# Mutating a minibinder against an ABC metal ion transporter

The target is an ABC metal ion transporter from Actinomycetes, or possibly one domain of it.

Target sequence: MIIVRELTVRYPGASQPALDAVDAEFEPAAVTVLWGHNGSGKSTLLQVLAGTLPPTSGSVHGVRGSVAYVPQHTRVPELLPLTVRGAVEMGTWRRLGWWRRLGRDDRRSIENACARIGLDTLARRRFSDLSGGQRQRVLLAQAIVERADVVLLDEPATGLDAASRAVIDDVVAAEARRGAAVVMATHHEEHRALADRIVTLTNGRVDREREQAS

Starting minibinder: MSRLKKRANEVLLWLAINTELFMQIRGKLGDEEEFNFLKEMAEKVAEAAKKGKEYEITDEELERLDKILRKYYR

Predicted starting complex, target first:
Amino acid sequence: MIIVRELTVRYPGASQPALDAVDAEFEPAAVTVLWGHNGSGKSTLLQVLAGTLPPTSGSVHGVRGSVAYVPQHTRVPELLPLTVRGAVEMGTWRRLGWWRRLGRDDRRSIENACARIGLDTLARRRFSDLSGGQRQRVLLAQAIVERADVVLLDEPATGLDAASRAVIDDVVAAEARRGAAVVMATHHEEHRALADRIVTLTNGRVDREREQAS
Amino acid sequence: MSRLKKRANEVLLWLAINTELFMQIRGKLGDEEEFNFLKEMAEKVAEAAKKGKEYEITDEELERLDKILRKYYR
Repeated sequence: MIIVRELTVRYPGASQPALDAVDAEFEPAAVTVLWGHNGSGKSTLLQVLAGTLPPTSGSVHGVRGSVAYVPQHTRVPELLPLTVRGAVEMGTWRRLGWWRRLGRDDRRSIENACARIGLDTLARRRFSDLSGGQRQRVLLAQAIVERADVVLLDEPATGLDAASRAVIDDVVAAEARRGAAVVMATHHEEHRALADRIVTLTNGRVDREREQAS
Repeated sequence: MSRLKKRANEVLLWLAINTELFMQIRGKLGDEEEFNFLKEMAEKVAEAAKKGKEYEITDEELERLDKILRKYYR
């Protein structure tokens, strides 16, 4: 279980902390929705959980194993020769080692992940030629093949049609069933239905009254 | 170039474009000299890639990269 205790984050020069004495828990084999408006501290909390942003004070415990982070936006140079399949394949390196040759089951896992996120026909396409939404789906496919212990998603499926959103939601639920601690940041009401638990952020503070009841 | 040197180009290329992953690795290394070496290698690979080429990783560079990358990739 991931435990966040009295977590405070203040960016240099900010008059108010982005997170203010946050207490939260994130269970394995569950989907926790981190819910709130833009600017409520959701991305800041994900960055702390990802290990990319040190807290100003407080602590984070229980982040173990591999952490997959799917950001809302990705910037990529145009001449990058990396293919979609090549990017998804990199997810296997955390589990199998960066030097190891892929076996038949690994190649099948990559193909299946591409198919599940609707990018199997684009496998030879350059990653740099994809739309922002397609790039986000590639990063999600990486998380699938990585079999990450913690999966962090920042506003996933934003800008996707309803069918594409349903595919992403199904993948999120499946990763939790596999045993991952899944944390999905969103401000959309429809995503609350995925949650086993809801952590609501308002102005950098947690409102713990809003837990998924049904 | 050997299979591992080609794979190292792929790893370094991905690090050059994935800031979140690069920062996760920095957190696990704890040694600024190791992180600076990794950063320099990523920059060399990215520069070669802009020209449509792979960076010619030396055997010494590969050995050092292997020790560093195993702290994150196993």

Every structure and every effect on binding described here is calculated, not measured.

## Round 1: Trp14Ala

The binder's Trp14, in helix 1, rests against the target's Leu82, Met90, Phe127, Leu139 and Gln142. What happens when it shrinks to alanine?

Predicted binding is reduced, so the starting design remains the parent sequence. The mutant cannot be placed on the target with confidence, probably because a methyl group leaves this largely hydrophobic pocket unfilled.

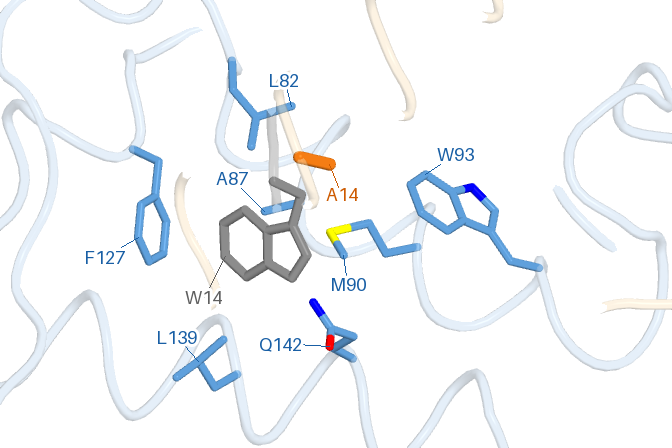
Trp14Ala, with the old side chain in gray, the new one in orange and target residues, including Leu82, Met90 and Phe127, in blue. In every panel, a dashed line is a polar contact in that particular model; some don't hold up in repeat predictions, and the text doesn't count them.

## Round 2: Ala49Ile

Ala49, in the binder's helix 3, only grazes the target's Leu79 and Pro81. Does a larger isoleucine make a difference?

The mutation is predicted to be neutral and is not kept. Ile49 does settle against Pro81, but that contact seems to add little.

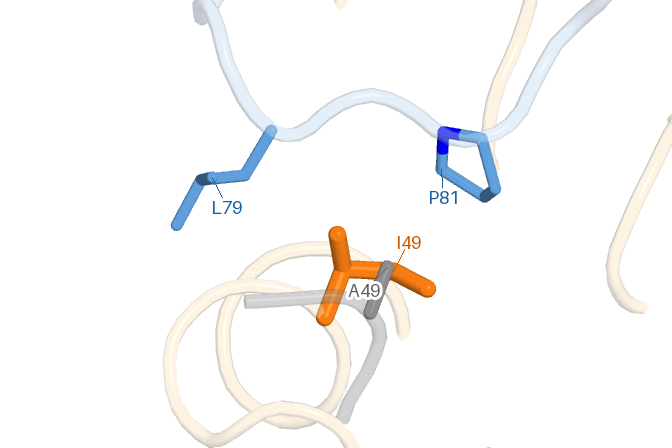
Ala49Ile beside the target's Leu79 and Pro81.

## Round 3: Arg7Lys

In helix 1, the binder's Arg7 forms a salt bridge with the target's Glu89, lies against Trp93 and Trp98, and hydrogen-bonds to the backbone of Trp98 and Arg100. How does lysine compare?

Predicted binding is essentially unchanged, and the parent sequence keeps arginine. Lys7 loses the salt bridge but retains the tryptophan contacts and backbone hydrogen bonds, suggesting that the salt bridge is dispensable.

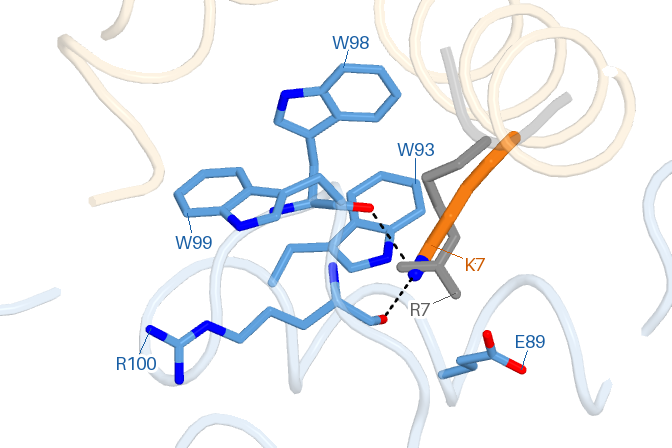
Arg7Lys among the target's Glu89, Trp93, Trp98 and Arg100.

## Round 4: Ala8Trp/Arg70Thr

The binder's Ala8, in helix 1, touches the target's Trp98, while its Arg70, in helix 4, touches the target's Trp99. What do tryptophan and threonine do in their places?

The pair is expected to hurt badly and is dropped. No reliable binding arrangement emerges. A bulky residue at position 8 may crowd Trp98, though its effect cannot be separated from that of Arg70Thr.

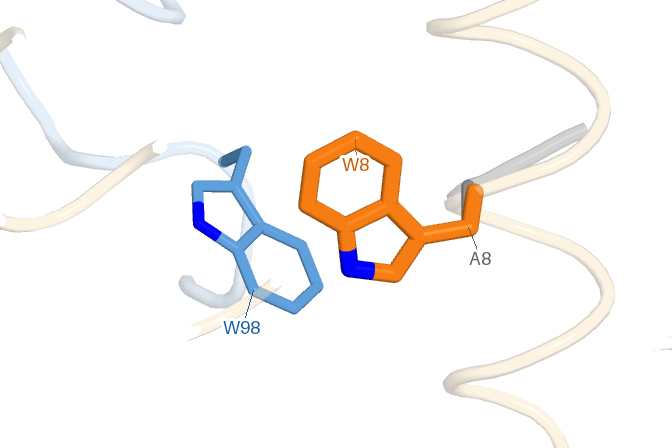
Ala8Trp next to the target's Trp98.

## Round 5: Leu13Ile

Leu13, in the binder's helix 1, meets Leu80 and Pro81 in a target loop. Does it matter where the side chain branches?

The calculation has no real preference, so leucine stays. Ile13 touches the same residues, as suits a side chain of equal size. Some contacts disappear elsewhere, including that of the binder's Arg7 with the target's Trp93, at no evident cost.

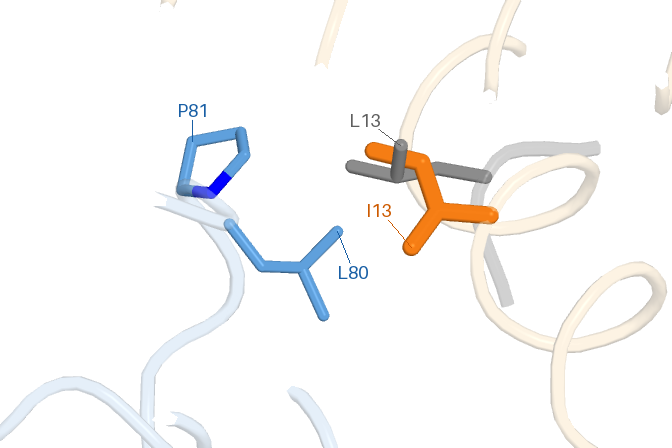
Leu13Ile beside the target's Leu80 and Pro81.

## Round 6: Arg7Ala

The binder's Arg7 reaches the target's Glu89, Trp93, Trp98 and Arg100. What if it is cut back to alanine?

The modelled interaction gets weaker, and the mutation is discarded. Ala7 touches only Trp98, and the binder's Tyr73 loses contact with that same residue. Set beside lysine, this suggests that what counts is a long side chain that can lie along the tryptophans and donate hydrogen bonds to the backbone.

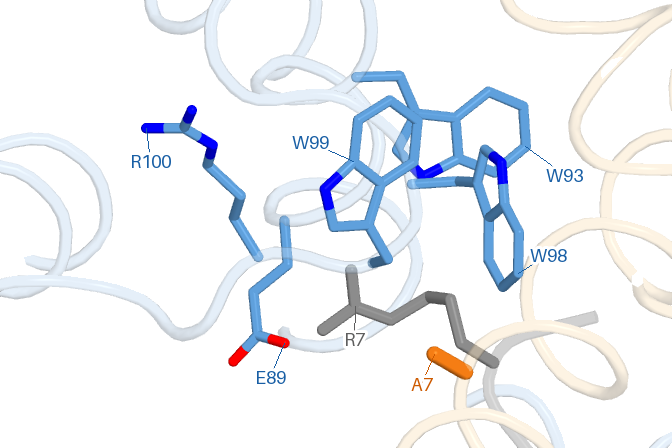
Arg7Ala with the target's Glu89, Trp93, Trp98 and Arg100.

## Round 7: Leu13Ala

The binder's Leu13 sits against the target's Leu80 and Pro81. How does alanine fare here?

It is predicted to be beneficial and enters the parent sequence. Ala13 still touches both residues. The binder's Glu10 now meets the target's Leu82, and its Ile17 trades the target's Pro77 for Thr74 and Val76. A smaller side chain may let helix 1 sit closer to this loop.

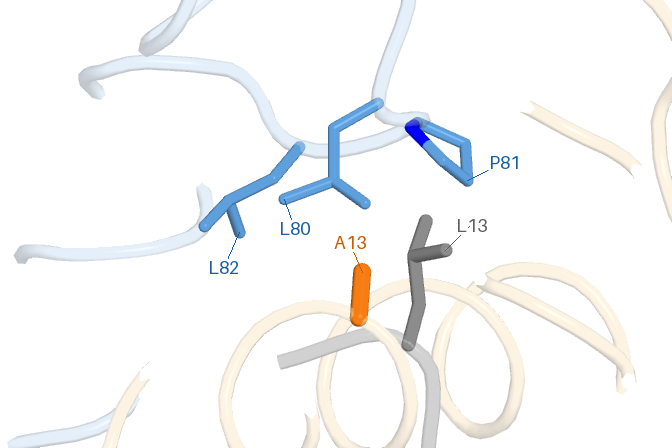
Leu13Ala near the target's Leu80, Pro81 and Leu82.

## Round 8: Ile17Leu/Arg70Met

Ile17, in the binder's helix 1, now contacts the target's Thr74, Val76, Leu80 and Phe127, and the binder's Arg70 leans on the target's Trp99. What follows from substituting leucine and methionine?

Predicted binding is sharply reduced, and neither is kept. Met70 still touches Trp99, but Leu17 loses Thr74, and the binder's Arg7 and Tyr72 lose hydrogen bonds to the target's Arg100 and Arg94, respectively. Isoleucine's shape may matter, although either mutation could be responsible.

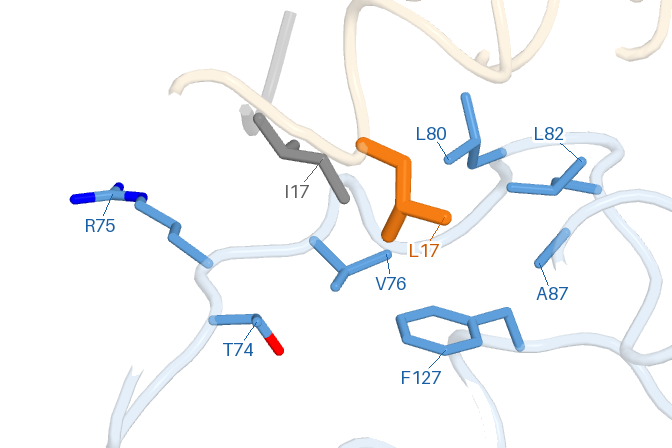
Ile17Leu among the target's Thr74, Val76, Leu80 and Phe127.

## Round 9: Arg3Phe/Asn9Val

In helix 1, the binder's Arg3 hydrogen-bonds to the backbone of the target's Trp99 and lies against the similarly charged Arg101. The binder's Asn9 just brushes the target's Pro81. What if both turn hydrophobic?

The calculation favors the pair, and both carry forward. Phe3 gives up the hydrogen bond and rests on the target's Arg100 and Arg101, while Val9 makes fuller contact with Pro81. Less charge repulsion and better nonpolar packing are both plausible reasons, and this round cannot tell them apart.

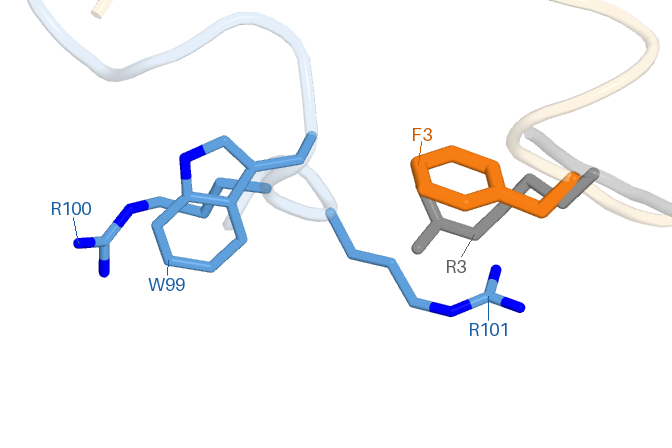
Arg3Phe beside the target's Trp99, Arg100 and Arg101.

## Round 10: Val11Phe

Val11, in the binder's helix 1, touches the target's Trp93. What does an aromatic ring do here?

The modelled interaction gets stronger, so Phe11 joins the parent sequence. It keeps Trp93 and also reaches the target's Met90. The ring probably covers more of this helix's nonpolar face, outweighing a few contacts lost elsewhere.

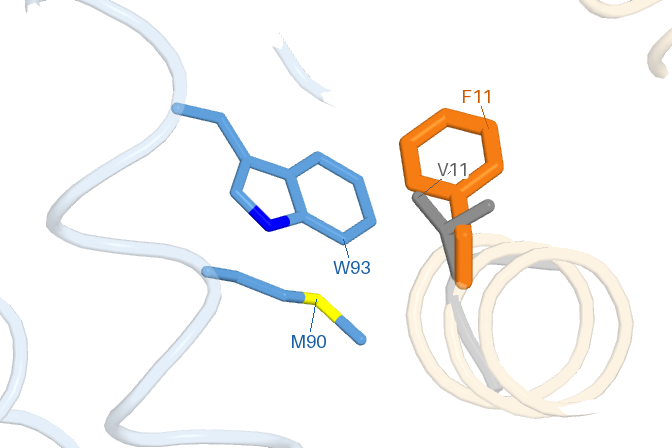
Val11Phe with the target's Met90 and Trp93.

## Round 11: Trp14Phe/Gln24Ser

The binder's Trp14 now contacts the target's Leu82, Met90, Phe127 and Leu139. In helix 2, the binder's Gln24 hydrogen-bonds to the backbone of the target's Ala50. What happens when both get smaller?

Predicted binding is improved, and both mutations are adopted. Phe14 stays in the pocket, exchanging Phe127 for the target's Gln142, while Ser24 makes no lasting contact. The binder's Thr19, Glu20 and Lys50 gain contacts, though its Phe11 loses Met90. Phenylalanine seems large enough for the pocket where alanine was not, but the gain belongs to the pair.

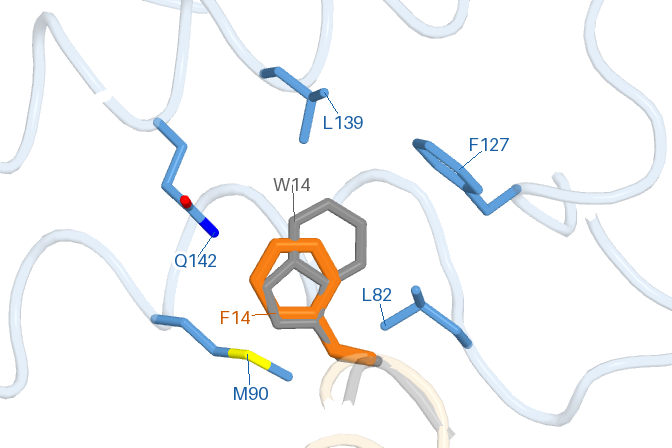
Trp14Phe among the target's Leu82, Met90, Phe127, Leu139 and Gln142.

## Round 12: Arg7Trp/Val9Tyr

The binder's Arg7 still lies along the target's Trp93 and Trp98 and bonds to the nearby backbone, while its Val9 touches the target's Pro81. How do aromatics at both positions compare?

They are predicted to be strongly deleterious, and the parent sequence stands. Trp7 contacts the target's Trp93, Trp98 and Arg100 without the backbone hydrogen bonds, and Tyr9 hardly meets Pro81. Either loss could explain the result.

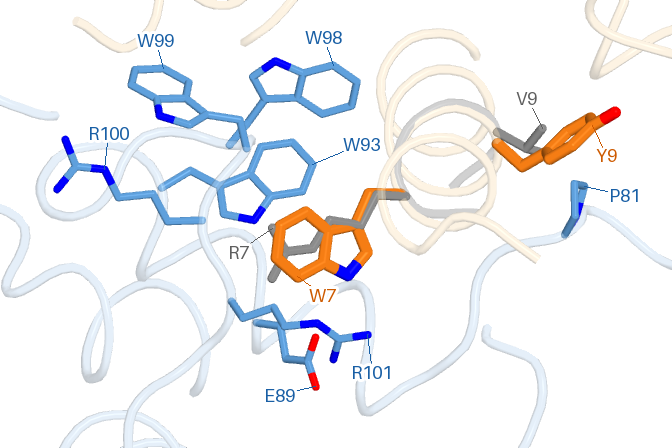
Arg7Trp/Val9Tyr with the target's Pro81, Trp93, Trp98 and Arg100.

## Round 13: Arg7Tyr/Ala13Trp

The binder's Arg7 holds the target loop around Trp98, and its Ala13 sits against the target's Leu80 and Pro81. What do tyrosine and tryptophan bring?

The calculation heavily disfavors the pair, which is set aside. The complex is too uncertain to read contacts from. Crowding at position 13 and lost hydrogen bonds at position 7 would both fit earlier rounds.

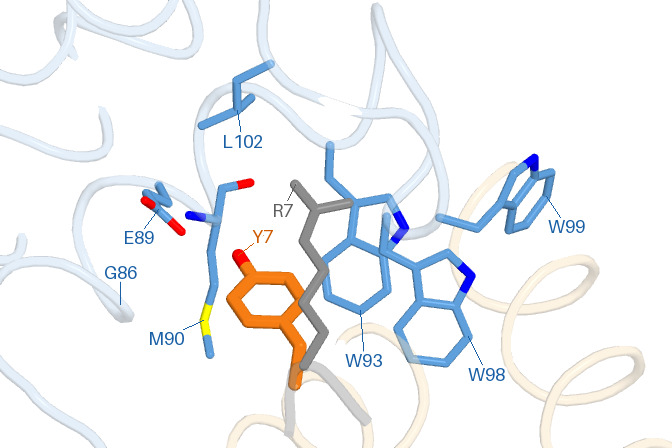
Arg7Tyr near the target's Glu89, Met90, Trp93 and Trp98.

## Round 14: Arg7Phe/Leu69Phe

The binder's Arg7 and, from helix 4, its Leu69 both touch the target's Trp98. What if each becomes phenylalanine?

The modelled interaction gets much weaker, so neither carries forward. Phe7 contacts the target's Met90 and Trp98, and Phe69 its Trp93 and Trp98. However, the hydrogen bonds from position 7 vanish, and the binder's Leu4 and Leu62 lose Trp98. Extra rings apparently cannot replace the original fit.

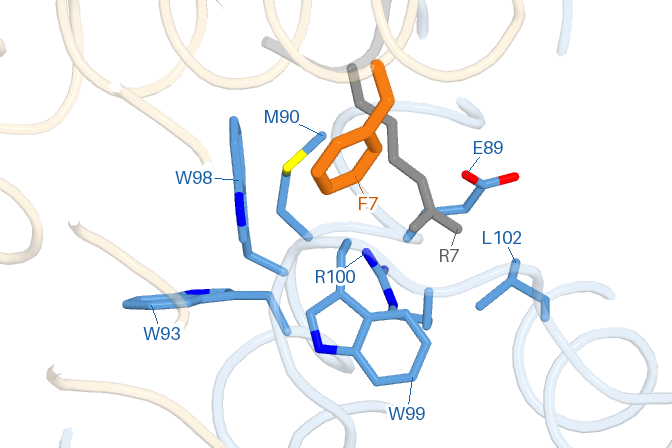
Arg7Phe among the target's Met90, Trp93, Trp98 and Arg100.

## Round 15: Ala13Val

The binder's Ala13 contacts the target's Leu80 and Pro81. What does the modest step up to valine do?

It is expected to hurt a great deal, and alanine stays. Val13 adds the target's Leu82, but the binder's Val9, Ile17 and Thr19 lose the target's Pro81, Thr74 and Thr52, respectively. Like leucine and isoleucine, valine may prop the helix away from its preferred position.

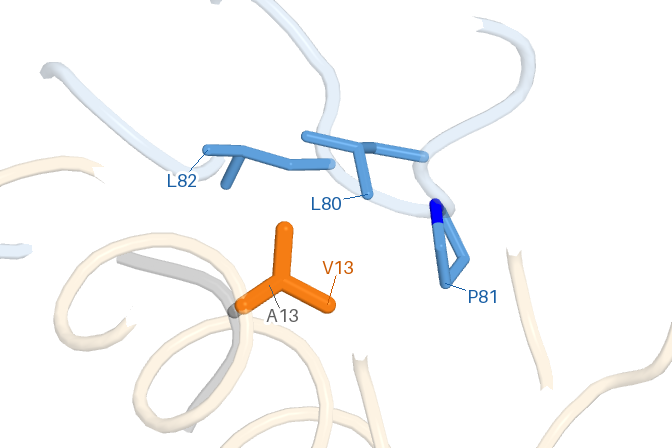
Ala13Val beside the target's Leu80, Pro81 and Leu82.

## Round 16: Arg74Leu

The binder's C-terminal Arg74 hydrogen-bonds to the backbone of the target's Arg95, touches Arg95, Leu96 and Gly97, and sits near the positive Arg100. Does an uncharged leucine change things?

Predicted binding stays about level, and arginine is retained. Leu74 touches the target's Gly97 and Trp99. Relief from repulsion may offset the lost hydrogen bond.

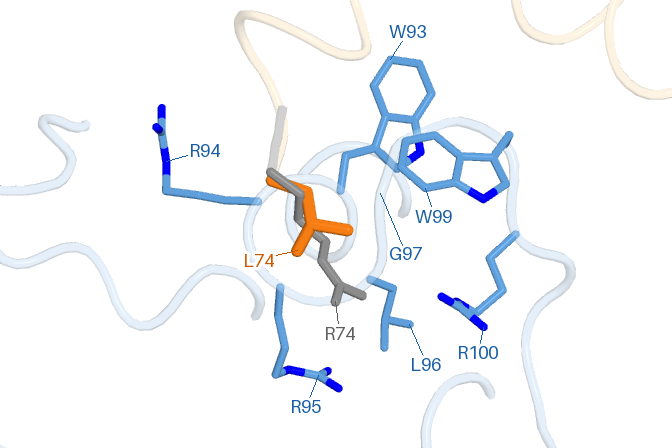
Arg74Leu with the target's Arg95, Leu96, Gly97, Trp99 and Arg100.

## Round 17: Glu10Phe/Ile17Val

In helix 1, the binder's Glu10 touches the target's Leu82 and hydrogen-bonds to the side chain and backbone of Thr83. The binder's Ile17 contacts the target's Thr74, Val76, Leu80 and Phe127. How do phenylalanine and valine fare?

Predicted binding is greatly reduced, and the pair is rejected. Phe10 meets the target's Leu82, Gly86, Ala87 and Met90 but cannot make the hydrogen bonds, while Val17 retains only Val76. Lost polar anchoring and thinner packing may both contribute.

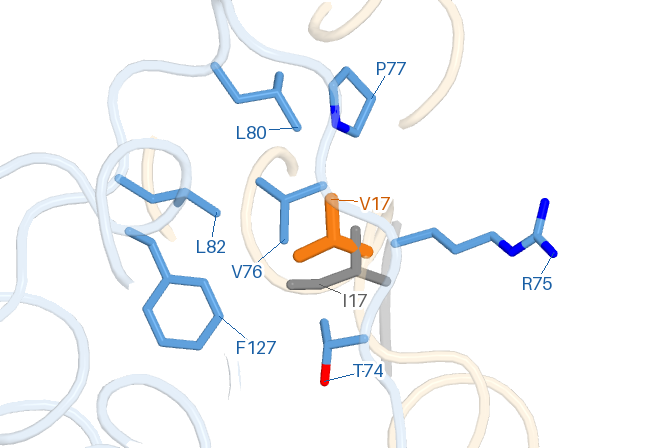
Ile17Val among the target's Thr74, Val76, Leu80 and Phe127.

## Arg3Phe/Asn9Val/Val11Phe/Leu13Ala/Trp14Phe/Gln24Ser

The best design is the parent sequence reached in round 11, whose predicted binding is far stronger than that of the starting minibinder.

Final sequence: MSFLKKRAVEFLAFLAINTELFMSIRGKLGDEEEFNFLKEMAEKVAEAAKKGKEYEITDEELERLDKILRKYYR

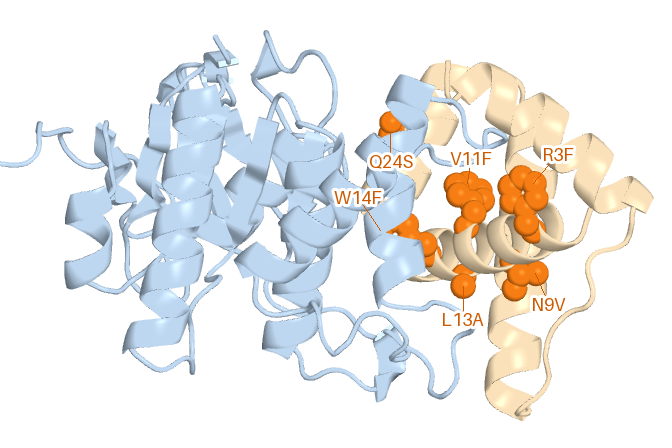
The final complex, with the target in pale blue, the binder in pale orange and side chains that differ from the start as orange spheres.

## What this target wants from a binder

The predictions favor a mostly hydrophobic face on the binder's helix 1. Position 14 suits an aromatic ring in the pocket formed by the target's Leu82, Met90 and Leu139, and position 11 a phenylalanine against the target's Trp93. Position 13 does best with alanine, the smallest residue tried there. Phe3, Val9 and Ile17 in the binder are also favored, though only on evidence from paired mutations. Helix 4 adds contacts with the target's Trp98 and Trp99.

Among polar residues, the calculation prefers arginine or lysine at binder position 7, hydrogen-bonded to the backbone of the target's Trp98 and Arg100. The binder's Glu10 may play a similar part at the target's Thr83, although it is never mutated alone.

The predictions argue against alanine at binder positions 7 and 14, and against bulk at 13 and possibly 8. Every pair that puts an aromatic at position 7 is also strongly disfavored, so hydrophobic contact looks best added where it leaves the hydrogen bonds of positions 7 and 10 intact.